# An antibody Fv against an Actinomycetes phosphopantetheine-binding protein

Target, phosphopantetheine-binding protein: MHEEVRAVLRTVPKLAGVVDTLPVDADLWAAGMDSLTSVHVMVRLEDHFDLQFSEDALTRDTFGSIQAIAAAVSAVVASREGVTR

Starting Fv, numbered sequentially along each chain: VH: DVQLQESGPSLVKPSQTLSLTCSVTGDEFTFGLWSWIRKFPGNRLEYMGFVDLDGDTSYNPSLKSRISITRDTSKNQYYLDLNSVTTEDTATYYCANHGNFYWGQGTLVTVSA VL: DIVLTQSPATLSVTPGNSVSLSCRASQSVYKFLHWYQQKSHESPRLLIKYAKRSLSGIPSRFSGSGSGTDFTLSINSVETEDFGMYFCQQTFIQPFTFGGGTKLEIK

In silico complex, binder last:
Amino acid sequence: MHEEVRAVLRTVPKLAGVVDTLPVDADLWAAGMDSLTSVHVMVRLEDHFDLQFSEDALTRDTFGSIQAIAAAVSAVVASREGVTR
Amino acid sequence: DVQLQESGPSLVKPSQTLSLTCSVTGDEFTFGLWSWIRKFPGNRLEYMGFVDLDGDTSYNPSLKSRISITRDTSKNQYYLDLNSVTTEDTATYYCANHGNFYWGQGTLVTVSA
Amino acid sequence: DIVLTQSPATLSVTPGNSVSLSCRASQSVYKFLHWYQQKSHESPRLLIKYAKRSLSGIPSRFSGSGSGTDFTLSINSVETEDFGMYFCQQTFIQPFTFGGGTKLEIK
Repeated sequence: MHEEVRAVLRTVPKLAGVVDTLPVDADLWAAGMDSLTSVHVMVRLEDHFDLQFSEDALTRDTFGSIQAIAAAVSAVVASREGVTR
Repeated sequence: DVQLQESGPSLVKPSQTLSLTCSVTGDEFTFGLWSWIRKFPGNRLEYMGFVDLDGDTSYNPSLKSRISITRDTSKNQYYLDLNSVTTEDTATYYCANHGNFYWGQGTLVTVSA
Repeated sequence: DIVLTQSPATLSVTPGNSVSLSCRASQSVYKFLHWYQQKSHESPRLLIKYAKRSLSGIPSRFSGSGSGTDFTLSINSVETEDFGMYFCQQTFIQPFTFGGGTKLEIK
């Protein structure tokens, strides 16, 4: 999961230069995340994983690290278990 | 439910500052960009700018020296100040959130002598 | 600035017929293109977000397609409540911009 998230973040120009070397728990906001970029990351994650985040899952902390993003994605995927696409 | 409501004067004189408040209500409001948008007579929409949760702003360059968008986190409000207005600033002003796509009802502001 | 060109400017249609509205961006906006309906004296109503994502509470006759520079809003079997202005908006590159609108009117 972490490496798939990293691959999505690599497609975001503002993060692409740093994301390959960041530890999974590193602070993305310190590394170049901002509110507009977090909306773009959300859309790219939803597209890549074919999911939609709930409004409750959309917080600053959700986009705080690769690890936090991966946890949020995994939670949505798990809640869809048994649902045919 | 998140709701946005604009408030402020409906009439402003040229050269004055136009000041508007957006009041945000609801428990689910933690994400996105808090924006001001205006619609001119003739149905042209203009994005004016936003403020985010950290208080960082971005403004349309066409307005950069005249616009200020600020936020009061304790009141769950954000504000528009547009300085040195002219009759060209007559428009319906909207607050909106870009992330969850909530819009206020809009408030018409007329700039006239 | 990214210019969004909407066509046609006015579209006259008999209720029950289907229509397509065009929005063309001056440079790629990826999927960050949104469609709004605005009736007289109302706030803009979001119909389609991120080019083609449906929204709860929006009739299924509204659909979006496209990516990059060419986007289409389709309305299958237009109803009388659908008449009004339609705007596209891009949120990819600041400043965010709107198209000039398409007026949908009864024929």

All structures and changes in binding described here were predicted, not measured.

## The light-chain loops and the target's H40 helix

The first round combined light Y30S and F32A. Y30 had rested against target R44, and F32 against target H40 and V43. Carrying these replacements, the modelled complex appeared less stable than the starting template. Neither small residue kept a steady contact, and light F92 lost target H40. Removing both rings may have left too little surface against this helix.

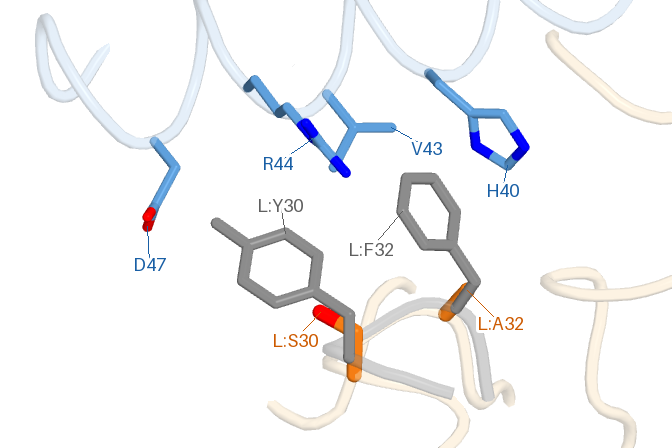
Light Y30S and F32A near target H40, V43, R44 and D47, with old side chains gray, new ones orange and target residues blue. Each close-up shows one of several predicted models, with close polar atoms joined by dashes; the text counts only contacts that most of the models share.

Next came heavy G32N and light F92Y. G32 had grazed target S35 and V39, while F92 lay against target H40. For this binder, the pair was predicted to help binding, and it became the template. Y92 hydrogen-bonded to target R44, plausibly through its added hydroxyl. N32 only brushed S35, but neighbouring heavy F31 traded target V39 and M42 for W29, S35 and R60, so either replacement could have contributed.

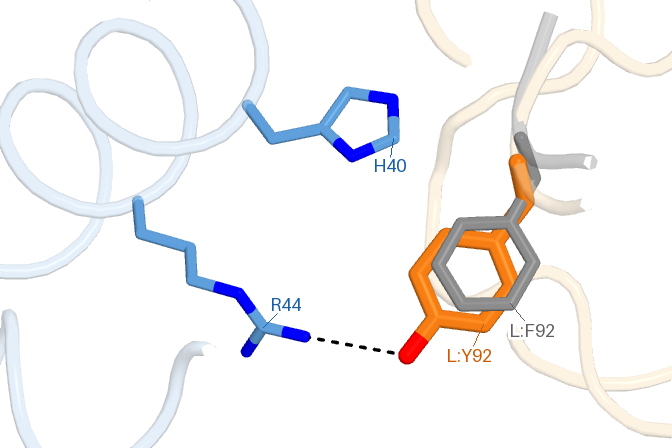
Light F92Y beside target H40 and R44.

Heavy D54T and light R53H altered two charged residues: D54 had formed a salt bridge with target R60, and R53 with target E46 and D47. The computed verdict was destabilizing. T54 merely skimmed R60, and H53 skimmed target Q52. Histidine, shorter and mostly uncharged, was probably a poor substitute for arginine beside two acids.

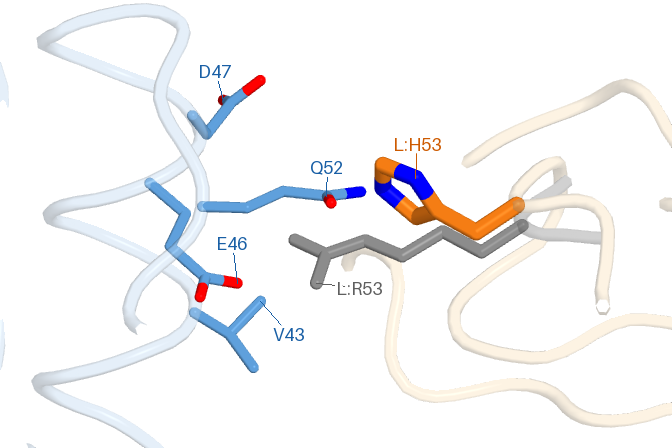
Light R53H with target V43, E46, D47 and Q52.

Light Y50L and Y92R replaced the tyrosine covering target M42 and V43 and the one bonded to target R44. Together they made the Fv bind far worse in the prediction. L50 held only V43, R92 hardly reached target H40, and light K31 and R53 each lost a contact with target D47. Reduced hydrophobic cover and a positive charge near R44 were both plausible causes.

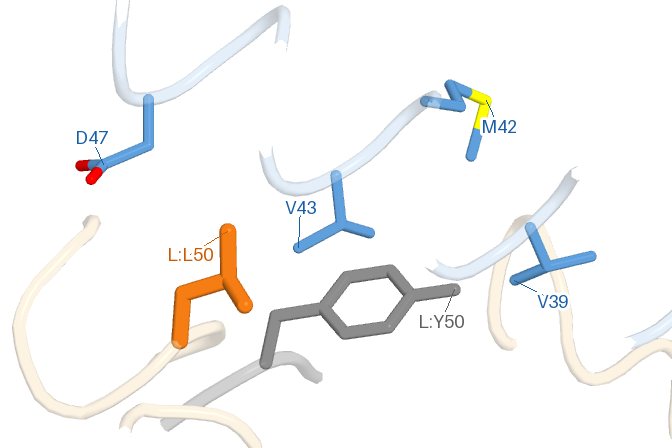
Light Y50L near target V39, M42, V43 and D47.

## The heavy-chain loops and the target's hydrophobic surface

Heavy L33N was paired with light Y30W. L33 had leaned on target L36, while Y30 lay against target R44 and hydrogen-bonded to D47. With both, the predicted complex appeared far less stable than the template. N33 exchanged its hydrophobic contact for a hydrogen bond to target S35, possibly a poor trade. W30 still met R44 but lost D47, and the light R53 bridge to D47 and Y92 bond to R44 also disappeared.

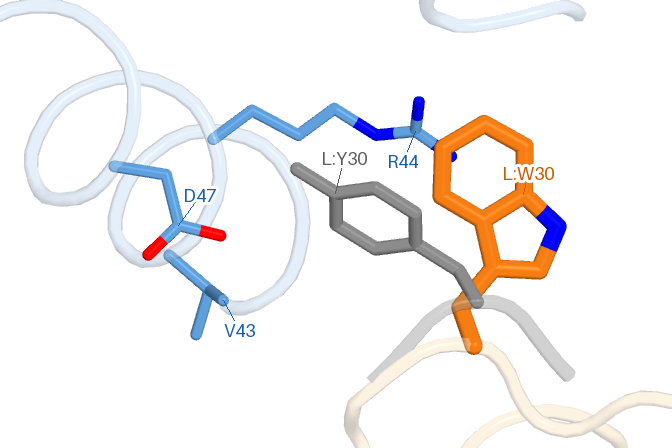
Light Y30W beside target V43, R44 and D47.

The following round tested heavy T30L and H98E. T30 had hydrogen-bonded to the backbone of target L58, and H98 had lightly touched target E55. These replacements were expected to hinder binding. L30 settled against target T59 without that bond, E98 made no lasting contact, and heavy F31 lost target S35. An added acid near E55 may have been unfavourable.

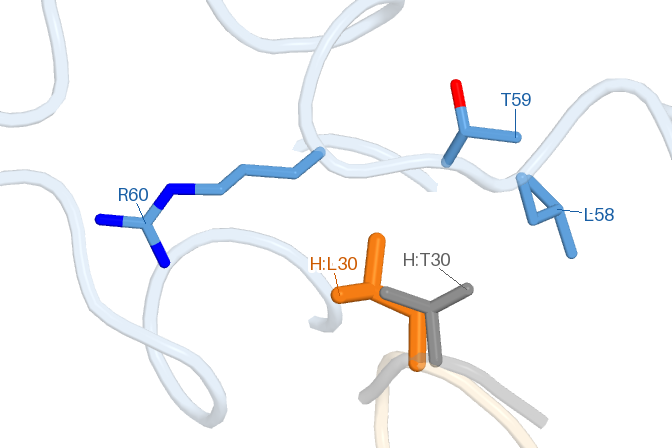
Heavy T30L near target L58, T59 and R60.

Heavy G99L came with light Q94T. G99 had made no steady contact, whereas Q94 had rested on target L36. The change was computed to be stabilizing, and this design became the template. L99 reached target M42 and L58, while T94 barely met L36. Heavy D52 and N100 gained hydrogen bonds to target S35 and E55 respectively, although heavy T30 and light T91 lost theirs. Covering hydrophobic surface with leucine was the likeliest benefit, but it was not tested alone.

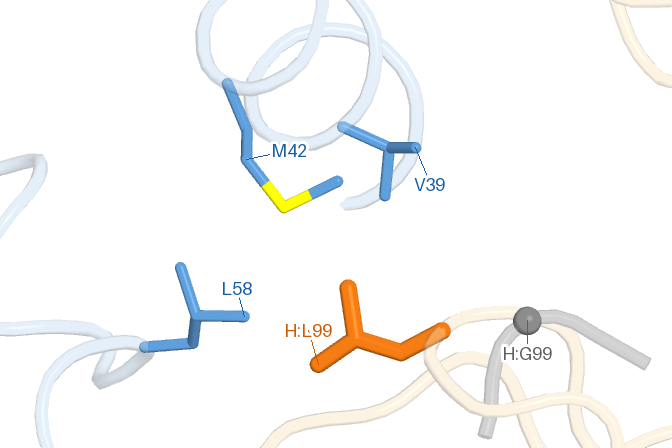
Heavy G99L with target V39, M42 and L58, the old binder laid onto the new pose.

## The charged rim and neighbouring contacts

Heavy H98T and light R53K changed a histidine with no steady contact and the arginine bridging target E46 and D47. They made the modelled Fv bind worse. T98 stayed out of contact, and K53 bridged only E46. Heavy L33 also lost target S35 and L36, and heavy L99 slid from target M42 to V39. Arginine's broad charged group may span two acids better than lysine's single amine.

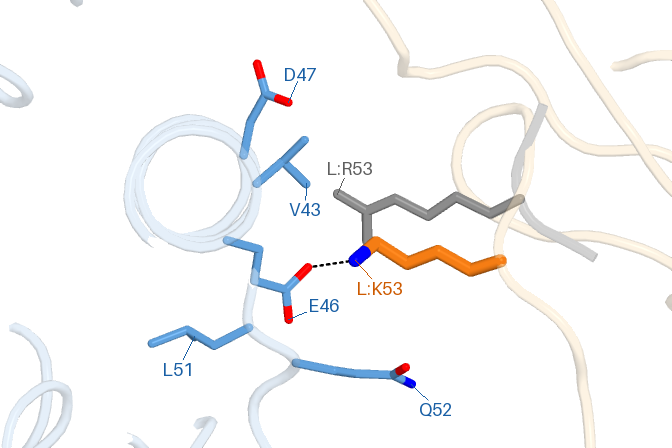
Light R53K near target V43, E46, D47 and Q52.

Heavy E28S was combined with light K31D. E28 had no steady partner, while K31 had lain against target D47 in a salt bridge. Carrying both, the modelled complex appeared about as stable as the template, which was kept. D31 put a like charge beside D47, and light Y30 lost its packing on target R44. The contacts did not explain this tolerance, though the bridge may have been exposed to water and worth little.

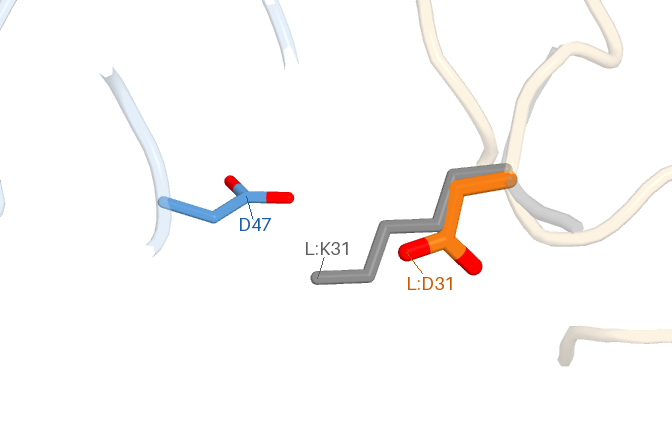
Light K31D beside target D47.

Heavy D52H and light Y92L followed. D52 had touched and hydrogen-bonded to target S35. In this template, Y92 lay against target H40 and bonded to it through its own backbone. The pair was predicted to hinder binding. H52 touched S35 without the hydrogen bond, and L92 only grazed target L36 and H40. Losing either the acid's bond or the flat ring could have been responsible.

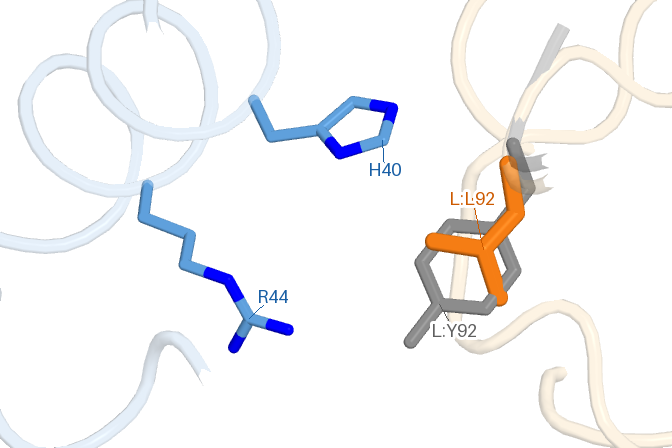
Light Y92L near target H40 and R44.

Light K31D returned alongside light F32D, altering the bridge to target D47 and the ring over target H40 and V43. The computed verdict was roughly neutral, leaving the template unchanged. D31 again sat near D47, D32 scarcely touched H40, and heavy L99 gained target V39. F32 thus seemed dispensable here, although the contacts did not show why so polar a substitute was tolerated.

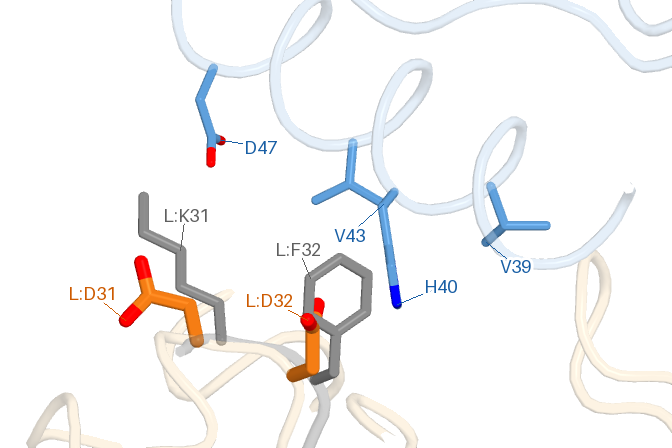
Light F32D and K31D with target V39, H40, V43 and D47.

Light K31D was then paired with light R53T, changing both basic residues facing target D47, one of which also bridged E46. This made the Fv bind far worse in the prediction. The pose shifted: T53 lost steady contact, D31 bridged to target R44, and heavy F31 left target W29, T59 and R60. Since K31D had been tolerated twice, losing R53 was the likelier cause, perhaps aggravated by having no positive charge left at either position.

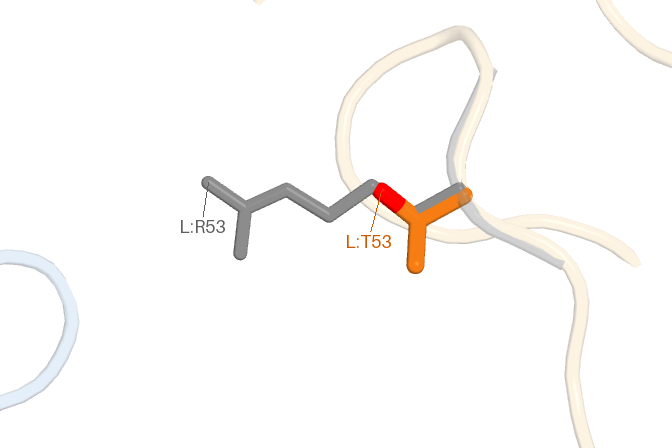
Light R53T, with the old binder laid onto the new pose and no target residue close enough to draw.

## Around target L36, V39 and R60

Heavy L33V and D54V replaced the leucine resting on target S35 and L36 and the aspartate bridging target R60. With these valines, the predicted complex appeared far less stable than the template. V33 just brushed S35, V54 just brushed R60, and heavy F31 lost R60 too. Valine was probably too short to reach L36, a contact that L33N had also given up.

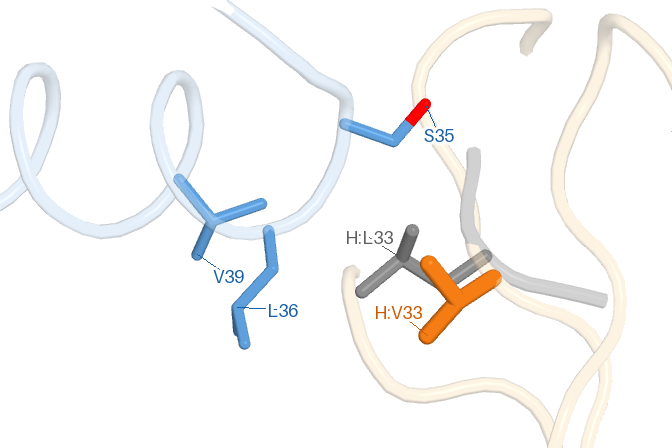
Heavy L33V near target S35, L36 and V39.

Heavy D54N and light F32L revisited the bridge to target R60 and the ring against target H40 and V43. Together they were predicted to be about binding-neutral, and the template stayed. N54 barely met R60 and L32 kept only V43, while light Y30, Y50 and R53 gained contacts with target D47, M42 and E46 respectively. The R60 bridge therefore seemed expendable, pointing to light R53H and heavy L33V as the likelier costs in earlier rounds.

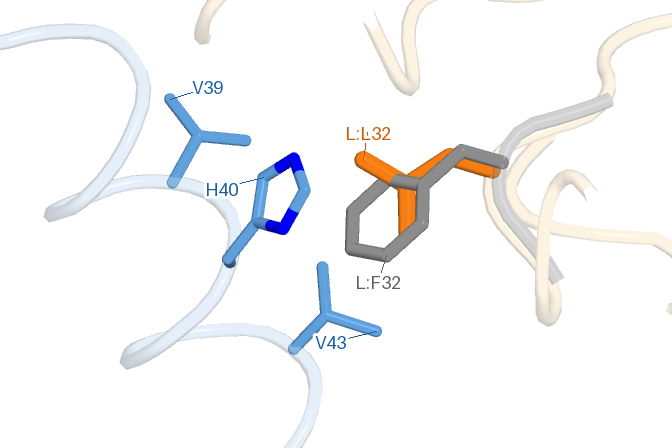
Light F32L beside target V39, H40 and V43.

Heavy L99W was tried with light R53V. L99 had covered target M42 and L58, and R53 had bridged target E46 and D47. The computed effect was destabilizing. W99 spread across target S38, V39, M42, L58 and F63, but V53 only skimmed target Q52. The lost salt bridges probably outweighed any benefit from the larger ring, whose own effect remained unknown.

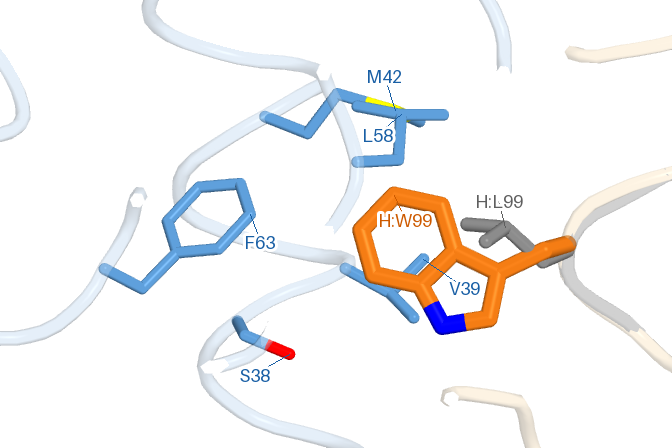
Heavy L99W with target S38, V39, M42, L58 and F63.

## What this target wants from a binder

The best design carried heavy G32N and G99L with light F92Y and Q94T, and was predicted to bind far better than the starting Fv.

Its sequence: VH: DVQLQESGPSLVKPSQTLSLTCSVTGDEFTFNLWSWIRKFPGNRLEYMGFVDLDGDTSYNPSLKSRISITRDTSKNQYYLDLNSVTTEDTATYYCANHLNFYWGQGTLVTVSA VL: DIVLTQSPATLSVTPGNSVSLSCRASQSVYKFLHWYQQKSHESPRLLIKYAKRSLSGIPSRFSGSGSGTDFTLSINSVETEDFGMYFCQQTYITPFTFGGGTKLEIK

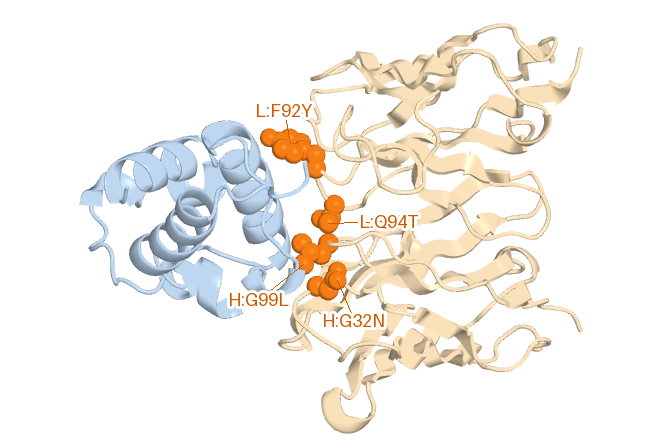
The whole final complex, with the target pale blue, the binder pale orange and side chains differing from the start as orange spheres.

Because replacements came in pairs, preferences at single positions remained inferences. The predictions favoured arginine at light 53, spanning target E46 and D47, and leucines at heavy 33 and 99, covering target L36 and the M42/L58 patch respectively. They also favoured tyrosine at light 92 against target H40, tyrosines at light 30 and 50 along the same helix, and aspartate at heavy 52 bonded to target S35. Heavy F31, never varied, supplied an aromatic contact with target W29, T59, R60 and F63.

Light 31, light 32 and heavy 54 tolerated some replacements, so not every salt bridge or ring seemed necessary. The predictions argued against replacing light R53, even with lysine, shortening heavy L33 or making it polar, giving up the ring at light 92, and trimming light Y30 and F32 together.